# Nanobody variants against a Gemmatimonadota Cu-Zn superoxide dismutase

Target, superoxide dismutase [Cu-Zn] from Gemmatimonadota: MNTPLAAALALVALPLTLAAQGPGPRLTSALIDTAGNRIGQVTASEDAGGALLQVLVNGLTPGQHGMHLHAGAKCEPPAFTTAQGHFNPTGKKHGHKNPEGAHVGDLPNLTVMADGTGRAQLHVDGWLLRAGEKSVGAPGTALVIHAGPDDDATDPSGNSGARLACAVISVAPAE

Starting nanobody, numbered sequentially along the chain: DVQLQASGGGSVQAGGSLRLSCVASQNILIFYDMGWYRQVPGSQRERVALISSYGTFYAGSVEGRFTISRDNAKNSIYLQMNNLKPEDSAVYYCRAELDNDYWGQGTQVTVSS

Backbone model:
Amino acid sequence: MNTPLAAALALVALPLTLAAQGPGPRLTSALIDTAGNRIGQVTASEDAGGALLQVLVNGLTPGQHGMHLHAGAKCEPPAFTTAQGHFNPTGKKHGHKNPEGAHVGDLPNLTVMADGTGRAQLHVDGWLLRAGEKSVGAPGTALVIHAGPDDDATDPSGNSGARLACAVISVAPAE
Amino acid sequence: DVQLQASGGGSVQAGGSLRLSCVASQNILIFYDMGWYRQVPGSQRERVALISSYGTFYAGSVEGRFTISRDNAKNSIYLQMNNLKPEDSAVYYCRAELDNDYWGQGTQVTVSS
Repeated sequence: MNTPLAAALALVALPLTLAAQGPGPRLTSALIDTAGNRIGQVTASEDAGGALLQVLVNGLTPGQHGMHLHAGAKCEPPAFTTAQGHFNPTGKKHGHKNPEGAHVGDLPNLTVMADGTGRAQLHVDGWLLRAGEKSVGAPGTALVIHAGPDDDATDPSGNSGARLACAVISVAPAE
Repeated sequence: DVQLQASGGGSVQAGGSLRLSCVASQNILIFYDMGWYRQVPGSQRERVALISSYGTFYAGSVEGRFTISRDNAKNSIYLQMNNLKPEDSAVYYCRAELDNDYWGQGTQVTVSS
């Protein structure tokens, strides 16, 4: 008779897909100017405490430049209006010196040296790149560099002026 | 060059309702954070509501009574004001926020006891 017990045990080896993803998403995105030319890059990664952003840019005027994450992950020159306003999922006002601030996307000013180069390393505490409840990378944001310094107090943008450069920060699939 | 036109103010007795409207000159709502502010004489403008791509936010004094909404097809935002109190009397302004501010003209709301 052909009713072997063994036939019921054949399909057990489904892989456990909870896995063990790698150390987290990492990306490099072009910083483009108002003409659409690449003038630098943002490298983004995660550590246990949040997103780490490394900014390198050339060809800006020396001095302090406002720098922020913006809510829209789209950098359309020349005005970068598609990047929208500052990344503000908590509904606060601009600036760490504002009693009603700050936006999650409010970052320290970028110092541009006499030769026109700017470098920064930034940490967005508590916000990751990967998809999740607190994410700067999914669906994504844009890093925007402004013409003038951010006064760190004045809503909505710290009086930082026009947008000079933009880089998309997104680990989501392109749509 | 954004233009905003606010309307819908008026006089109402305490406990009443009003609906404010703000019409934008262009299809801008998807790019801007939009807000309602109010000002009483001798005070700074205060934000009462904000609508963004991440949701809606309210001042504590109006939460549960006021609702901000938008209709992208009509390039408009609204403020539904329920259970109005005399303390809600003010000039109300709509605001479009990006790098610079764009403000509508004020519309007066007066709530009598």

All structures and outcomes here are computed predictions, untested by experiment.

## CDR3 beside target D155 and P156

With E97A installed, the nanobody is predicted to be a better binder. In CDR3, E97 holds a negative charge close to target D155, whereas alanine is neutral and rests against target P156. Relief of that repulsion is the likely benefit. This variant becomes the incumbent, the design on which further mutations are made.

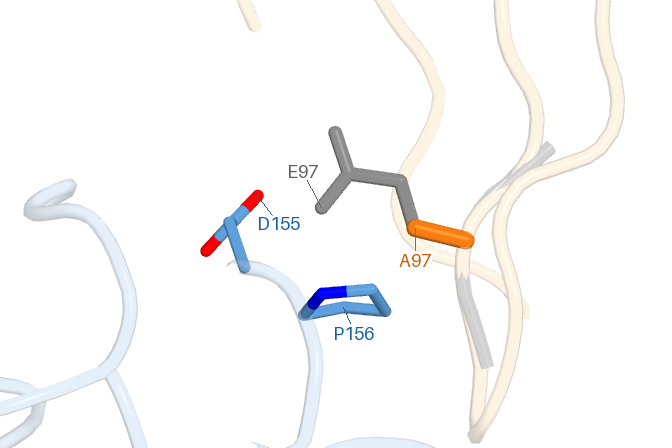
E97A beside target D155 and P156, with the old side chain gray, the new one orange and target residues blue. Here and below, any dashes link polar atoms that lie close in one sampled model; only those that persist from model to model count as bonds in the text.

The D101R variant is predicted to bind far less strongly than the incumbent. Binder D101, also in CDR3, is another acid near target D155, so arginine could in principle turn repulsion into attraction. However, the variant has no reliable modelled placement, leaving no new contacts to explain the loss. D101 stays.

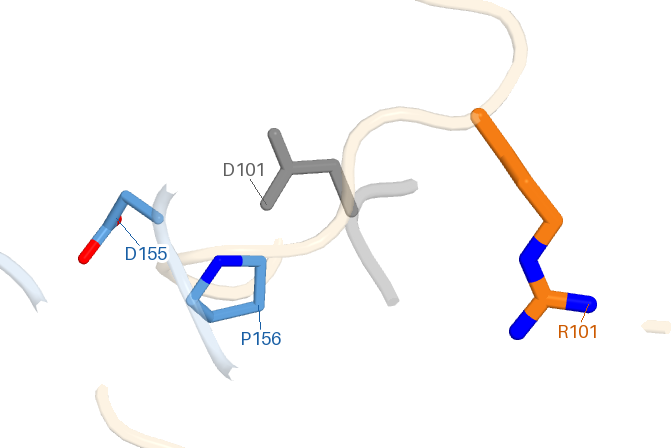
D101R laid onto the earlier design's pose, with target D155 and P156.

## CDR1 and CDR2 along target T81 to G91

Carrying I30S+F57L, the nanobody is expected to bind much less readily. In the incumbent, I30 of CDR1 only grazes target Q84, while F57 of CDR2 lies across the target loop at P89, T90 and G91. The variant's binding geometry is uncertain. Leucine may cover that loop less well than a flat ring, but the two mutations are not separated, and neither is kept.

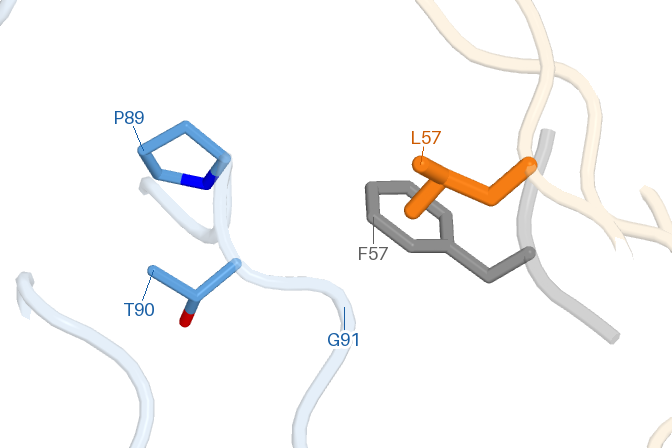
F57L with target P89, T90 and G91.

With F31S+F57L installed, the prediction is a far inferior binder. F31 in CDR1 normally leans on the target's helical T81 and T82, and serine offers much less surface. No dependable complex emerges, perhaps because two aromatic contacts are removed together. The incumbent stands.

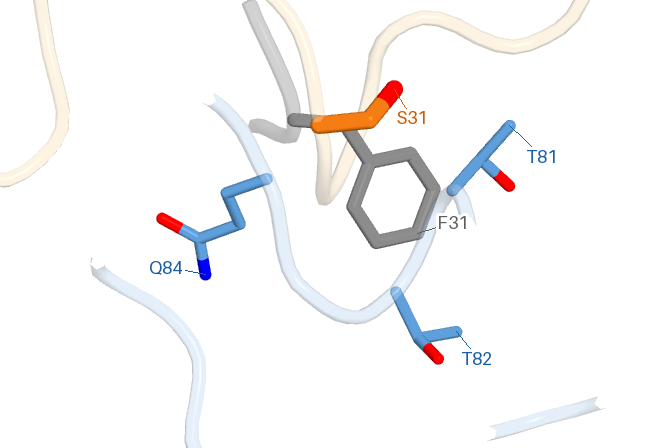
F31S with target T81, T82 and Q84.

It seems from the modelling that F31R+Y54L binds more strongly than the incumbent. Binder R31 preserves the packing against target T81 and T82 and adds a hydrogen bond to T81, as suits a long side chain with a polar tip. In CDR2, L54 touches the same target residues as the tyrosine it replaces: A71, F87, N88 and P89. Elsewhere, binder S53 gains a hydrogen bond to target Q84, and binder L98 gains contact with target T81. Either mutation could be responsible, and both join E97A in the incumbent.

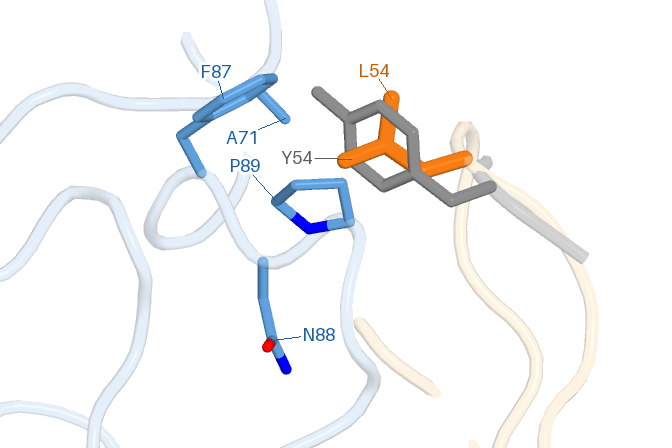
Y54L with target A71, F87, N88 and P89.

Given I30D+L54R, the nanobody is now predicted to bind more readily. Binder position 30 only brushes target Q84, before and after. R54 gives up some of leucine's packing but stays against target F87 and hydrogen-bonds to the backbone of target A71 and G140. Arginine is well suited to donating bonds to exposed loop carbonyls, which plausibly explains the gain, although a contribution from D30 cannot be excluded. Both mutations are carried forward.

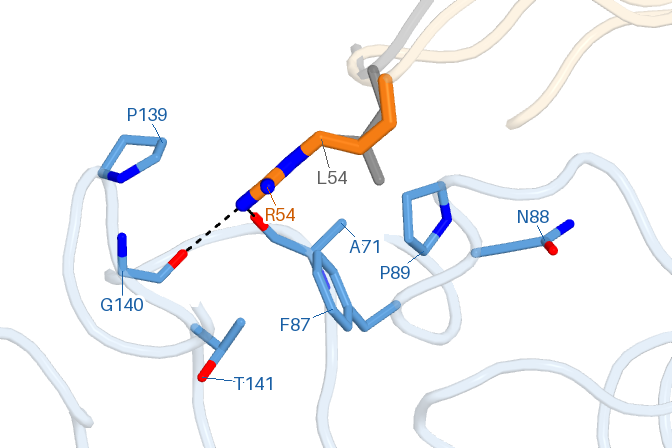
L54R with nearby target residues, including A71, F87 and G140.

With R31F+F57N installed, the nanobody is expected to be a much poorer binder. Phenylalanine cannot supply R31's hydrogen bond to target T81, and the small, polar asparagine is unlike the ring that covers target P89 to G91. The variant cannot be placed with confidence, so these explanations remain inferences. Both mutations are dropped.

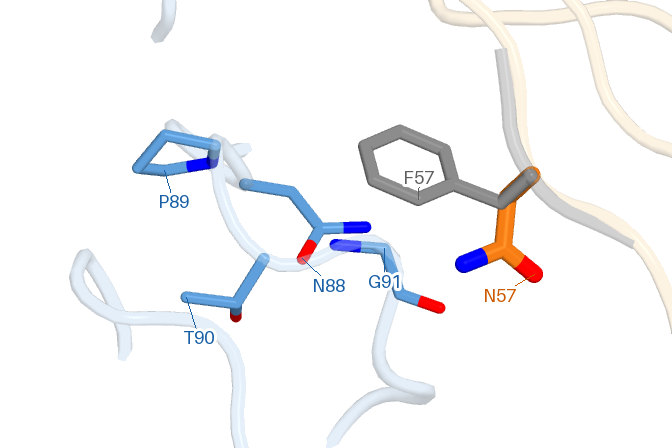
F57N laid onto the earlier design's pose, with target N88 to G91.

## The three CDRs around target T81, F87 and R163

The R31D+L98K variant is computed to bind far less strongly than the incumbent. L98 in CDR3 ordinarily nestles among target T81, Q84 and R163, where lysine would bring a positive charge near the arginine. Aspartate at binder position 31 reverses the charge and shortens the reach toward target T81. Either could be harmful, but no trustworthy structure is available to distinguish them. The incumbent is unchanged.

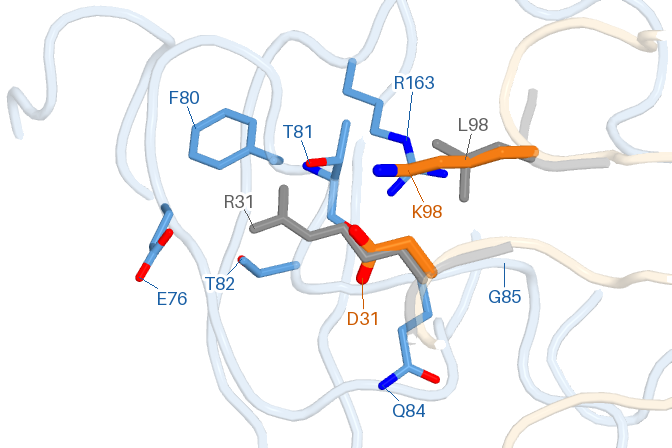
R31D+L98K laid onto the earlier design's pose, with target residues including T81, Q84 and R163.

Carrying R54G+F57N, the nanobody is predicted to bind much less readily. Glycine removes the side chain that reaches the backbone of target A71 and G140, while asparagine replaces the ring over target P89 to G91. CDR2 probably loses much of its hold, and the model settles on no clear arrangement. Neither mutation is retained.

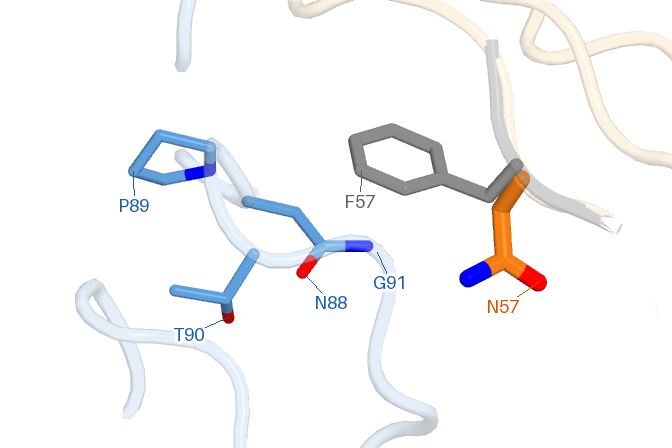
F57N overlaid on the earlier design's pose, beside target N88, P89, T90 and G91.

With F57S+L98Y installed, the model indicates a far inferior binder. Serine has little surface to lay over target P89 to G91, and tyrosine may be too bulky for leucine's place among target T81, Q84 and R163. The variant's contacts are unresolved, and the loss cannot be assigned to one mutation. F57 and L98 remain.

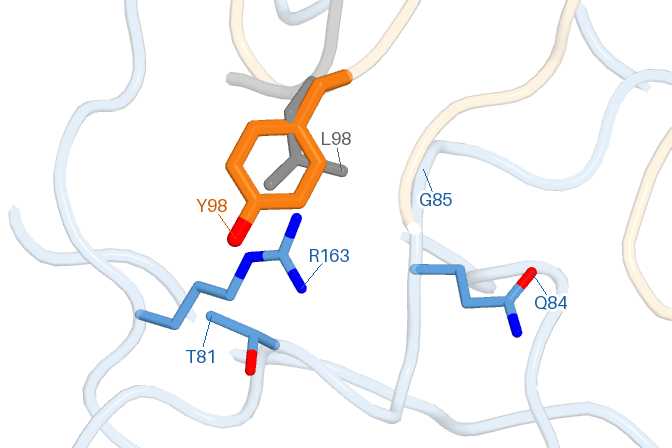
L98Y with target T81, Q84, G85 and R163.

It seems from the prediction that R31S+N100F binds less strongly than the incumbent. Binder S31 hydrogen-bonds to the backbone of target T81 but lacks arginine's packing on that residue. In CDR3, F100 skims target P156 just as asparagine does, so the added ring finds little to cover. Binder R54 gains contact with target P139, evidently without making up the difference. Lost packing at position 31 is one possible cause, and the pair is set aside.

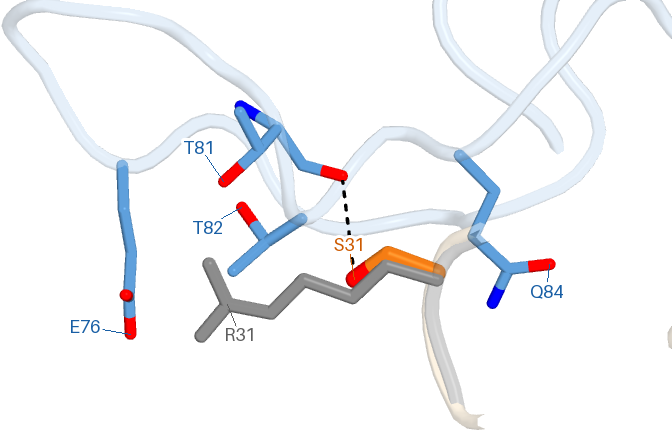
R31S with target E76, T81, T82 and Q84.

Given R31F+R54Y, which restores two starting residues, the nanobody is expected to bind much less readily. Both rings find partners: F31 lies on target T81 and T82, and Y54 on target A71, F87, N88 and P89. However, the arginines' hydrogen bonds disappear, as does the contact between binder L98 and target T81. This suggests that broader packing does not compensate for polar bonds at these sites, taken together. Both arginines stay.

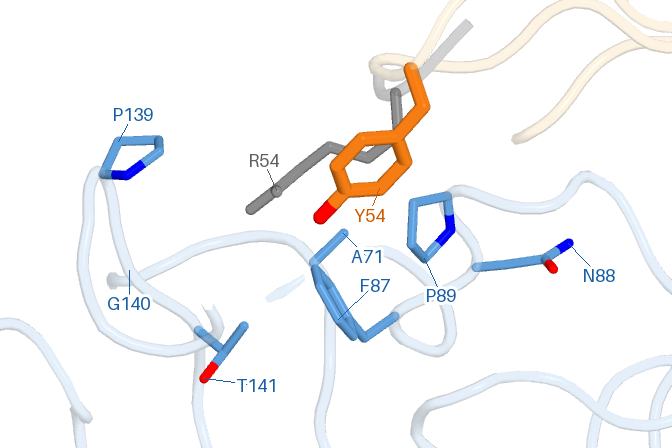
R54Y with target residues including A71, F87, P89 and G140.

With S53A+L98R installed, the nanobody is predicted to be a much weaker binder. Alanine removes the CDR2 hydroxyl that bonds to target Q84, and R98 would put a like charge beside target R163. The complex is too uncertain to read. The result agrees with the earlier L98K variant in suggesting that positive charge is unwelcome here, though each includes a second mutation. The incumbent holds.

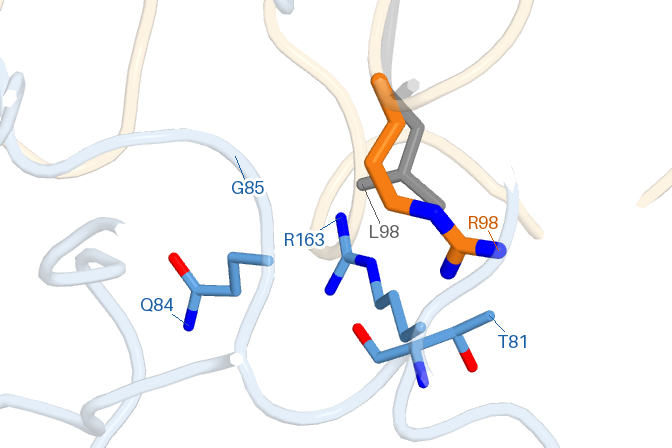
L98R laid onto the earlier design's pose, with target T81, Q84, G85 and R163.

The R54Y+F57H variant is modelled as binding far less strongly than the incumbent. Binder Y54 again trades the bonds to target A71 and G140 for packing. H57 remains against target T90 and G91, but hydrogen-bonds to the backbone of P89 in place of packing on it. A new hydrogen bond thus does not guarantee a gain. Because R54Y appears in another poor variant, histidine's own effect is unclear. Neither is adopted.

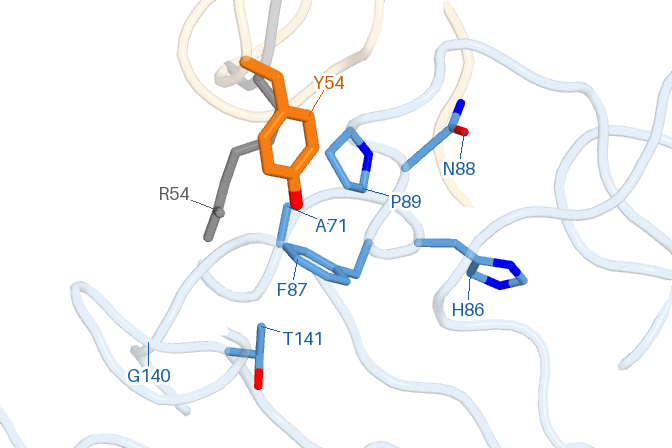
R54Y with target residues including A71, F87, N88 and P89.

## Contacts with target P156, T81 and the P89 loop

Carrying A97I alone, the nanobody is predicted to bind much less readily. Isoleucine contacts target P156 as alanine does, and binder D101 gains contact with that proline too. These contacts do not explain the loss. A bulky, branched side chain may disturb the shape of CDR3, but that is conjecture. A97 is kept.

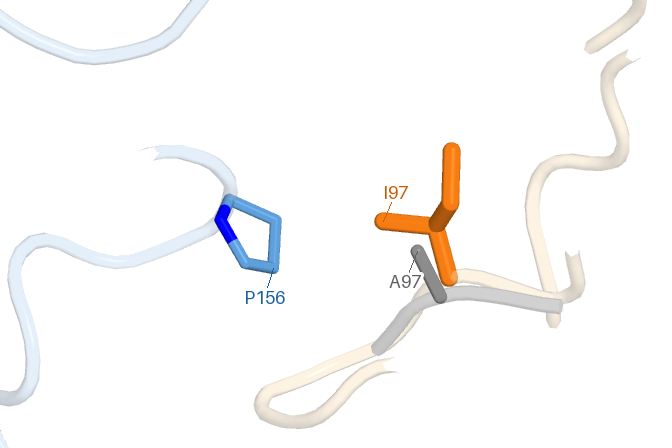
A97I with target P156.

With R31K+F57L installed, the expected result is a far inferior binder. Lysine keeps the positive charge near target T81 but lacks arginine's broad hydrogen-bonding group, and leucine keeps a hydrophobic side chain near target P89 to G91 but lacks the ring. No reliable binding geometry results. Every variant containing F57L fares this way, which casts suspicion on that mutation without isolating it. Both mutations are discarded.

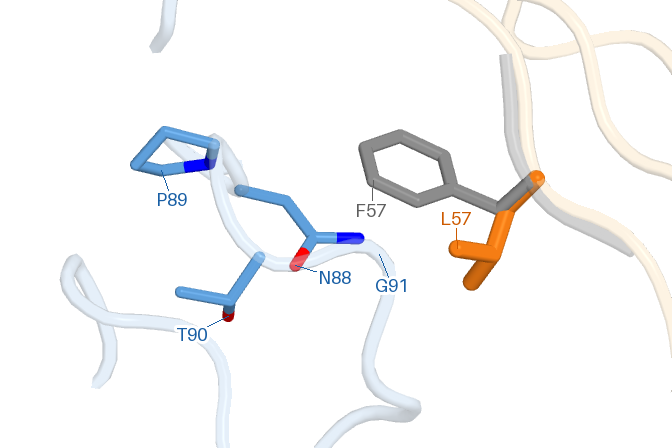
F57L laid onto the earlier design's pose, with target N88 to G91.

## The whole interface

The best design overall is I30D+F31R+Y54R+E97A. It is predicted to bind far better than the starting nanobody, and its interface is modelled with confidence.

Final sequence: DVQLQASGGGSVQAGGSLRLSCVASQNILDRYDMGWYRQVPGSQRERVALISSRGTFYAGSVEGRFTISRDNAKNSIYLQMNNLKPEDSAVYYCRAALDNDYWGQGTQVTVSS

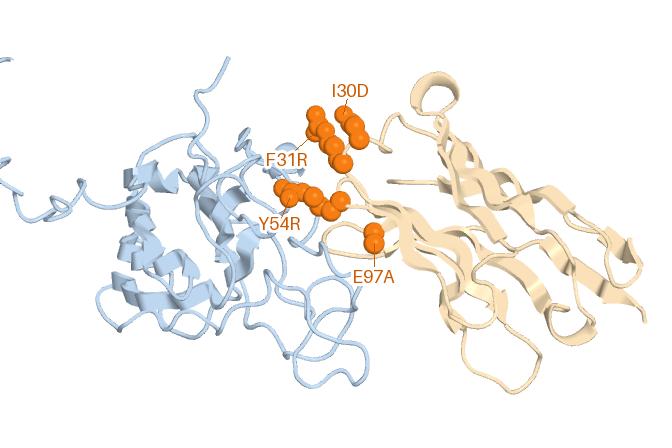
The final complex, with the target pale blue, the binder pale orange and side chains that differ from the start as orange spheres.

The predictions favor arginine at binder positions 31 and 54, where a long side chain can both pack and hydrogen-bond. R31 engages target T81, while R54 rests on target F87 and reaches the backbone of A71 and G140. At position 97, beside target D155 and P156, they favor small, neutral alanine, a preference supported by single mutations. They also appear to favor phenylalanine at 57 over target P89 to G91, and leucine at 98 among target T81, Q84 and R163, although those positions change only in paired mutations. Binder D30 makes little contact, and its value is unknown.

Other modelled contacts complete the interface. Binder R95 and D99 form salt bridges with target D155 and R163 respectively, and D99 also makes a backbone hydrogen bond to target S157. Binder S53 bonds to target Q84, while binder R47 and L50 meet target G91. None of these is varied on its own.

The predictions argue against glutamate or isoleucine at binder position 97 and arginine at 101. With less certainty, they also discourage replacing F57, putting a positive charge or a large ring at 98, shortening R31, or returning positions 31 and 54 to aromatic side chains.